A phenylalanine projects from a helix of the hydrogenase maturation protease of Caldisericota bacterium, amid a hydrophobic patch edged with glutamates. A 66-residue minibinder covers this patch with its first two helices. All structures and outcomes described here are computed predictions, unverified by measurement.

Target sequence: MIQNKKEILDFIQENKENILFVGIGNRLRGDDGIGSFLASEGKKYISDKFIDAGISFENYIFKILERNEKIVIIIDALKIQSRFALITVDELIEQGISTHSISLKRFKEMFENFGKKIYILGINVSKLNFEDKISDEVFNRGMEILKEIIQCMS

Starting binder: MSKEIRDKLLELAEREDENLFYVLALALYYYGVITKDKFREIIEMFENGENREEAYKEVREILRKQ

Structure prediction before any mutation:
Amino acid sequence: MIQNKKEILDFIQENKENILFVGIGNRLRGDDGIGSFLASEGKKYISDKFIDAGISFENYIFKILERNEKIVIIIDALKIQSRFALITVDELIEQGISTHSISLKRFKEMFENFGKKIYILGINVSKLNFEDKISDEVFNRGMEILKEIIQCMS
Amino acid sequence: MSKEIRDKLLELAEREDENLFYVLALALYYYGVITKDKFREIIEMFENGENREEAYKEVREILRKQ
């Protein structure tokens, strides 16, 4: 698990040609939508490197498997101690910090057999809520790292 | 479905790993090889536990025809 923003960005920059970002989350549940929102925003700048999967990650798996990139970074809301984390699927499952961990476990083996490495970029949320809107805090946090990611990918 | 993807899916279907069945069935549905009703049927067959070998056999047979 990498929790330092600079180290996360260094990893992304070192692999920039080989990364596909996939945002997940439910925009109807406030902060839970941050991953989907960030992928949608990222598409405006680098349209072929971001997929906004929303709540329908399963519908995009084979589209992802057909891609040439060997690294898939899933952007998701997580309850973590740092503002950001880059984490493996195994680490996510061990810590039980995401409602998506069971689904990702099923797909991890499939991705590995297609030569893909899966990471989760966690955006820390203070509380999942059912409001329609991402909180200002989570929005600003997410946009901060997204802007820096876009610079790394350019 | 490309030959490369079909071959990889068949390879995985031969392993009969419990964790792969859902994704294998989903692949068949995604590529239009089976209907939604057939997808639900083979998932139910697998999840009942008594028919797991038959569910995998059916998936392999479908893939071999691709």

The phenylalanine, target F62, initially meets binder residues V23, L26, A27, Y30 and Y31. Each mutant is made from and compared with the working design, the best binder up to that point.

## L26H

Checked in silico, L26H in helix 2 looks like a downgrade. The leucine rests against target E58 and F62, whereas the mutant cannot be placed reliably on the target. A polar imidazole probably serves poorly beside the phenyl ring.

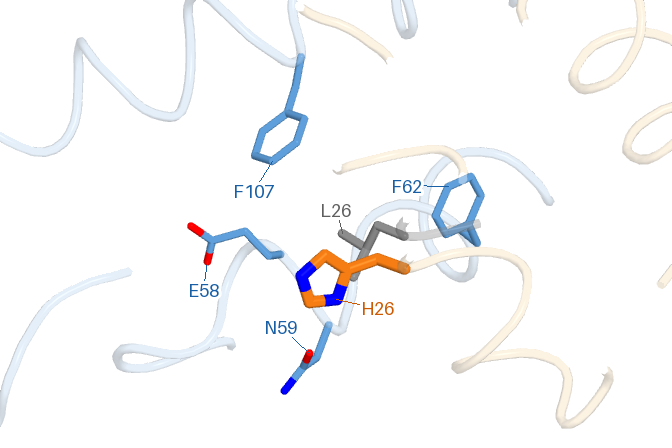
L26H beside target E58, N59, F62 and F107, with the old side chain gray, the new one orange and target residues blue. Dashes in these pictures mark polar contacts in a single prediction; the text goes by what most predictions agree on, which may be fewer bonds.

## Y31M

The binder bearing Y31M in helix 2 is predicted to bind less well than the working design. The tyrosine touches target F62 and hydrogen-bonds to E66. Methionine has neither ring nor hydroxyl, which may explain why no dependable binding mode emerges.

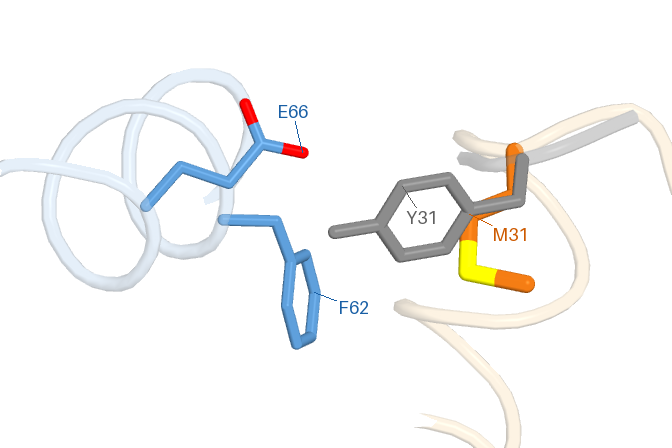
Y31M, laid onto the earlier design's pose, with target F62 and E66.

## Y22R

With Y22R in helix 2, the modelled interaction is undermined. The tyrosine hydrogen-bonds to target E58 and lies against E58, R106 and F107. The mutant's placement is uncertain, but arginine presumably sacrifices aromatic packing and brings like charge near R106.

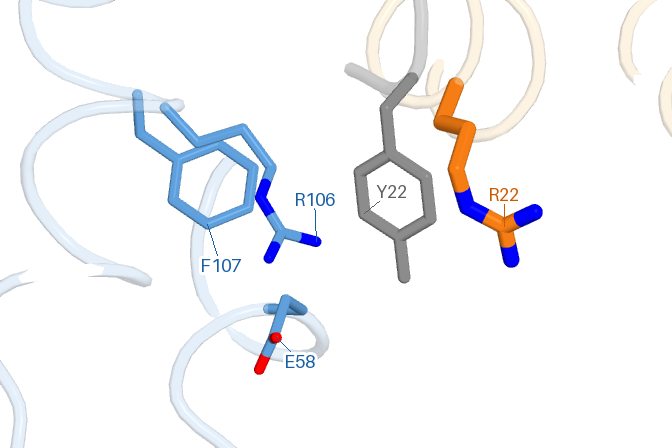
Y22R with target E58, R106 and F107.

## D17A

With the loop substitution D17A in place, the binder is expected to bind worse. The aspartate sits near target E109, so removing its charge might seem helpful, yet the mutant has no well-defined position on the target. The contacts do not explain this result.

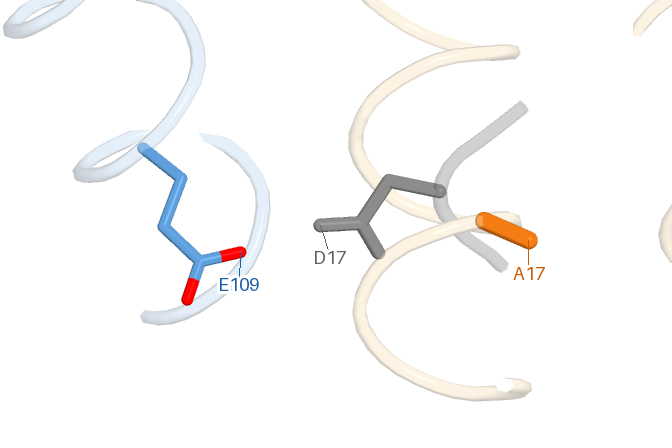
D17A with target E109.

## N19F and L26I

Computed together, N19F and L26I in helix 2 appear to be a setback. Binder N19 only grazes target R106 and E109, while binder L26 leans on target E58 and F62. The mutant's contacts cannot be assigned with confidence, and neither substitution can be blamed individually.

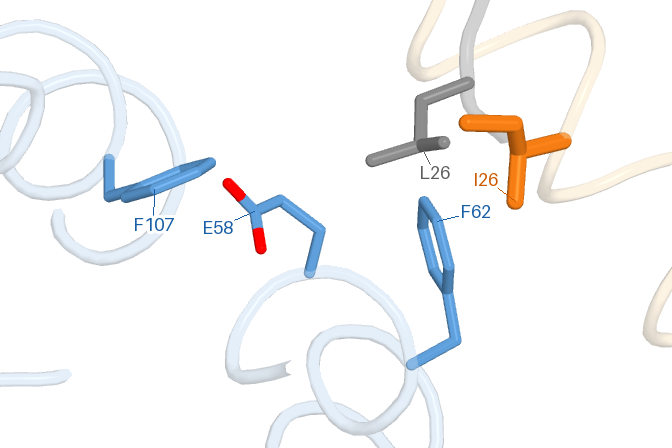
L26I with target E58, F62 and F107.

## A27G

The binder bearing A27G in helix 2 is predicted to hold the target far better than the working design. Alanine presses against target F62; glycine scarcely reaches it, and binder L9 now meets the ring. Although glycine usually costs helix stability, removing the methyl group plausibly lets F62 settle between the binder's helices. A27G is carried forward.

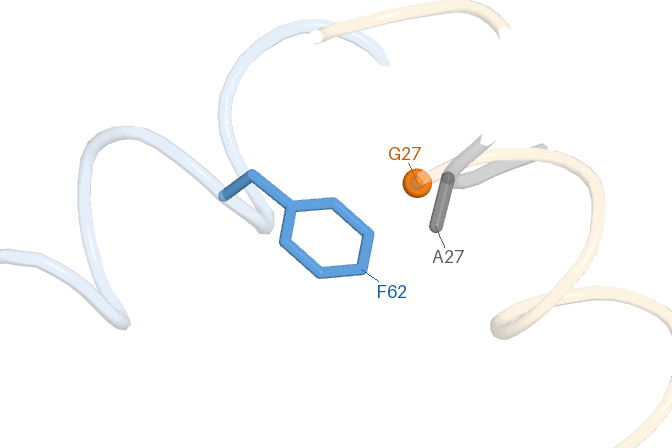
A27G with target F62.

## L20R

Under L20R in helix 2, the computed interaction is severely undermined. The leucine lies against target E109 and M110, and the mutant finds no reliable placement. Arginine could in principle pair with E109, but hydrophobic cover for M110 seems to matter more.

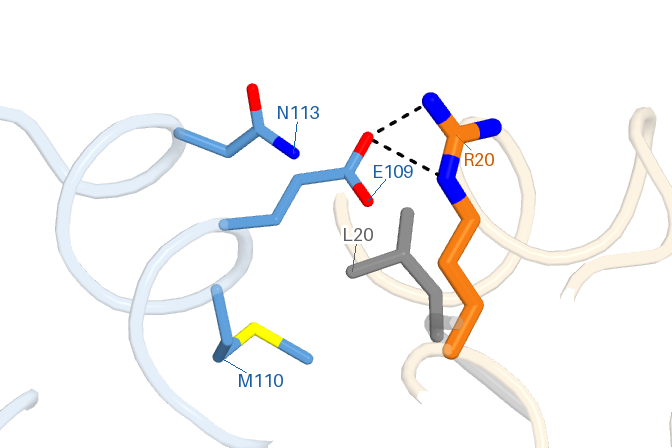
L20R with target E109, M110 and N113.

## M45I and Y56F

With M45I in helix 3 and Y56F in helix 4, the binder is expected to bind better. Neither position keeps a contact with the target before or after, although binder I5 gains one with target F114. A subtle repacking of the binder may be responsible, but the two contributions cannot be separated. Both are carried forward.

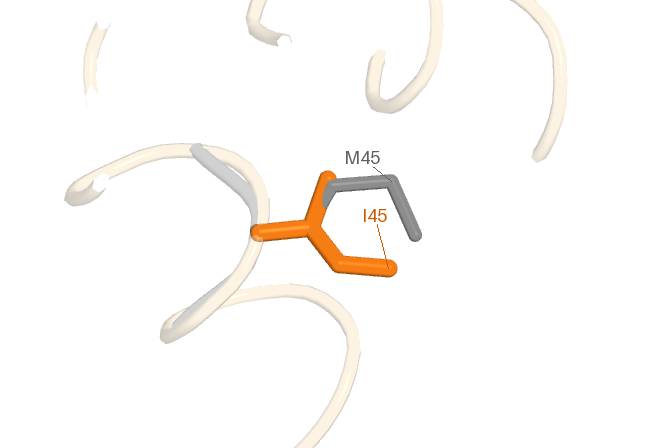
M45I, with no target residue near enough to draw.

## L20K and Y30D

In silico, L20K with Y30D in helix 2 looks like a major downgrade. The leucine contacts target E109 and M110, and the tyrosine target F62; the mutant's orientation is unresolved. Charges at two hydrophobic contacts are a likely cause, though their shares are unknown.

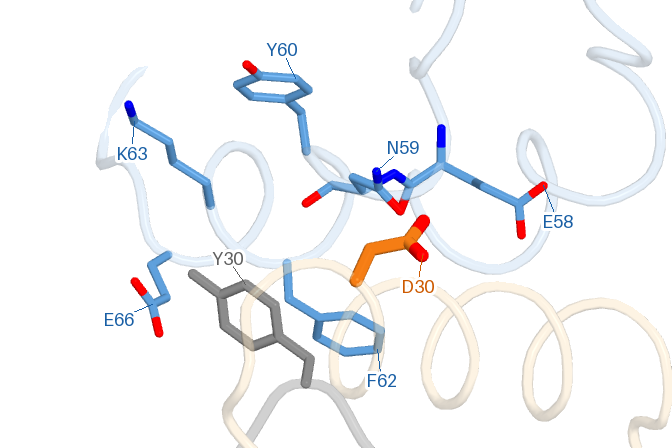
Y30D, laid onto the earlier design's pose, with target E58, N59, Y60, F62, K63 and E66.

## I5M

The binder bearing I5M in helix 1 is predicted to bind better than the working design. Isoleucine touches target F114, whereas methionine reaches both F62 and F114. The longer, flexible chain apparently outweighs the loss of packing between binder K8 and target N113, and between binder L9 and target F114. I5M joins the working design.

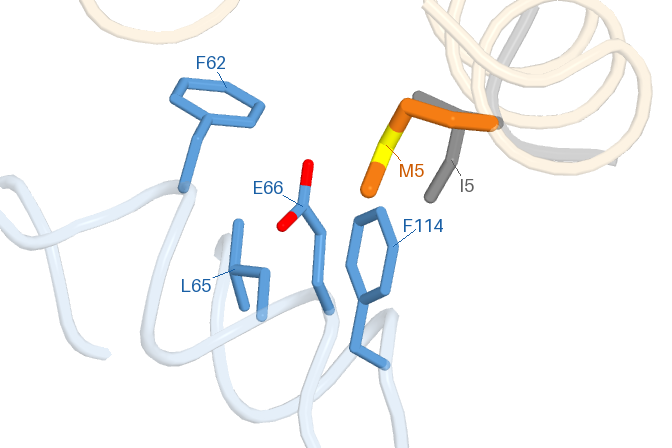
I5M with target F62, L65, E66 and F114.

## Y30K

With Y30K in helix 2, the modelled interaction is weakened. Lysine exchanges the tyrosine's contact with target F62 for contacts with E58 and N59, hydrogen-bonding to the latter. Some packing is gained elsewhere, but binder L12 leaves target M110, and binder N19 and Y22 lose their hydrogen bonds to target E109 and E58. The gains seem insufficient compensation.

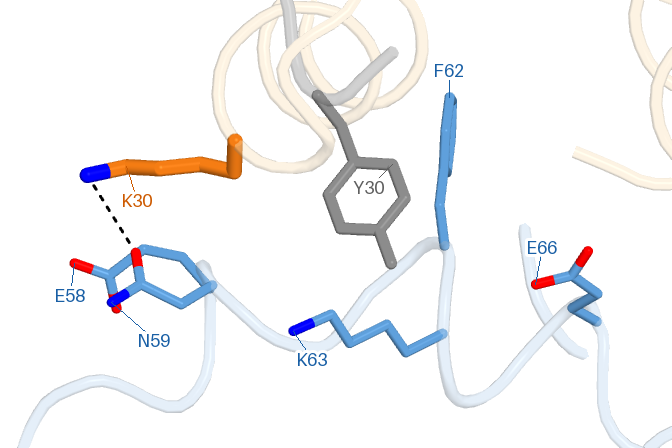
Y30K with target E58, N59, F62, K63 and E66.

## K38E

With K38E in helix 3, the binder is expected to bind about as well as before. Neither side chain consistently touches the target, which probably explains why the charge reversal is tolerated. It is not retained.

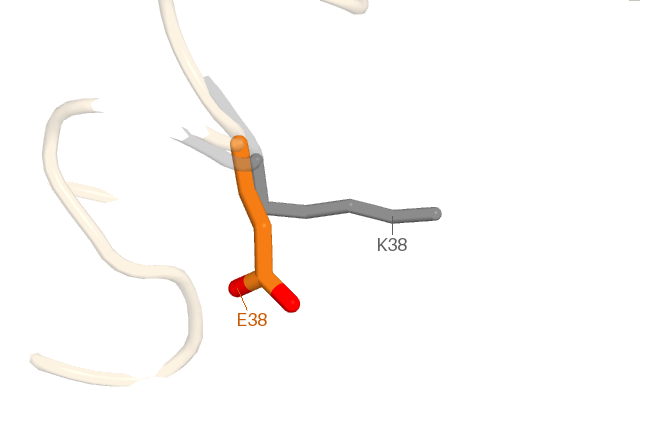
K38E, with no target residue near enough to draw.

## G27V

Assessed computationally, G27V in helix 2 looks like a large step backward. Glycine brushes target F62, and valine only skims I61, F62 and L65. Despite some new packing elsewhere, binder M5 and L9 both lose target F62, and binder Y22 loses its packing against target E58. As with alanine, a side chain here appears to keep F62 away from the binder's first helix.

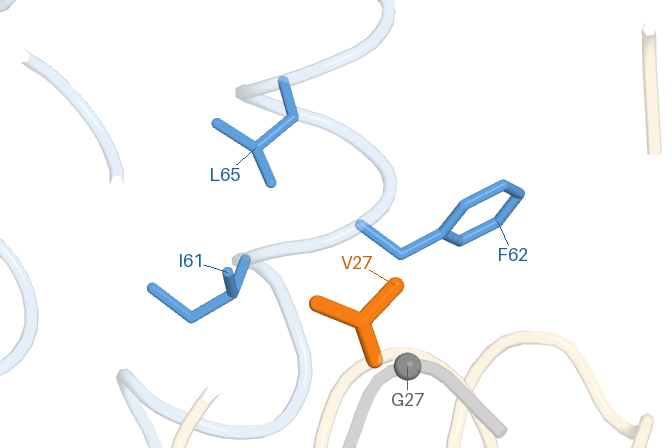
G27V with target I61, F62 and L65.

## L20M

The binder bearing L20M in helix 2 is predicted to attach less well than the working design. Methionine preserves the leucine's contacts with target E109 and M110, but binder N19 loses its hydrogen bond to target E109. Leucine's branched shape may therefore matter alongside its hydrophobicity.

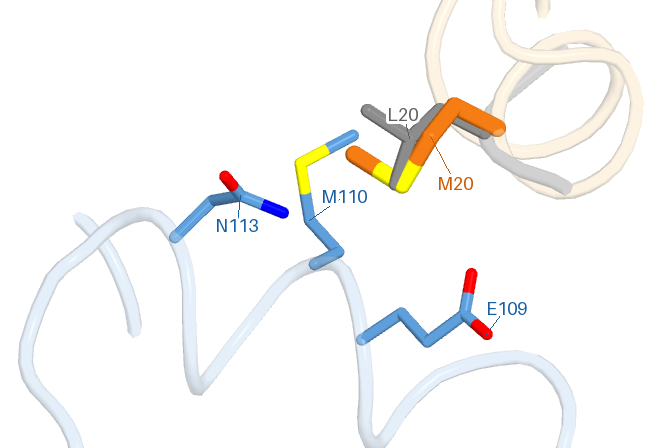
L20M with target E109, M110 and N113.

## Y31F

Under Y31F in helix 2, the computed interaction is undermined. The ring still lies against target F62 and E66, but the hydrogen bond to E66 disappears. Since only the hydroxyl is removed, that bond probably contributes, in agreement with Y31M.

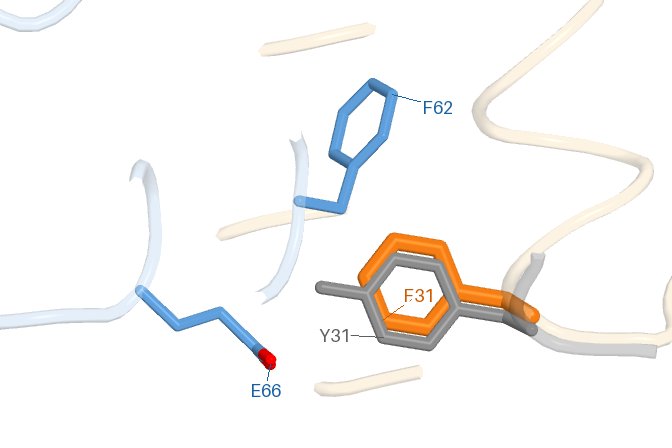
Y31F with target F62 and E66.

## G49P and E50G

With the loop substitutions G49P and E50G in place, predicted binding is essentially unchanged. Neither position steadily engages the target in either form, and binder L26 loses contact with target F62 without evident net cost. The pair is not retained.

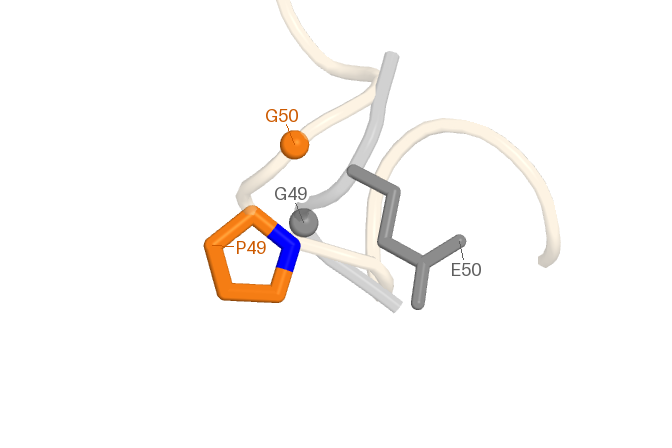
G49P and E50G, with no target residue near enough to draw.

## What the predictions favor

The best design overall carries I5M, A27G, M45I and Y56F. Its interface is confidently modelled, and it is predicted to bind far better than the starting binder.

Final binder: MSKEMRDKLLELAEREDENLFYVLALGLYYYGVITKDKFREIIEIFENGENREEAFKEVREILRKQ

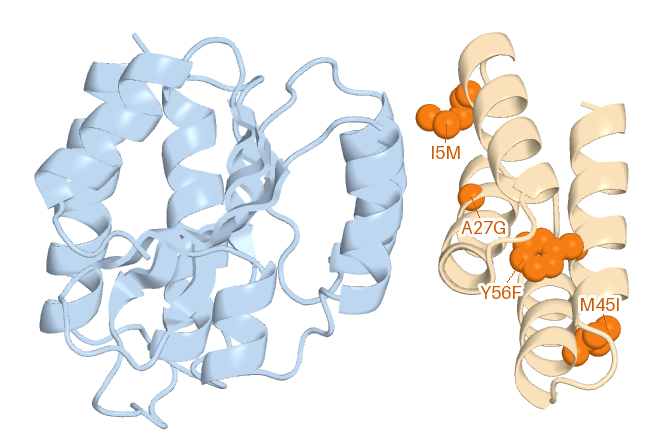
The final complex, with the target pale blue, the binder pale orange and side chains that differ from the start as orange spheres.

The predictions favor a hydrophobic enclosure for target F62, built from binder M5, L9, V23, L26, Y30 and Y31. Glycine at binder position 27 appears to leave room for the ring, and methionine at 5 bridges it to target F114. Target M110 is covered by binder L12, L20, V23 and L24, with leucine preferred among the residues tried at 20. At the acidic edge, tyrosines at binder positions 22 and 31 combine packing with hydrogen bonds to target E58 and E66. Away from the interface, binder I45 and F56 are favored as a pair.

The predictions argue against alanine or valine at binder position 27, charged or polar replacements like those tried at 20, 22, 26 and 30, loss of the hydroxyl at 31, and exchanging D17 for alanine merely because it lies near a like charge.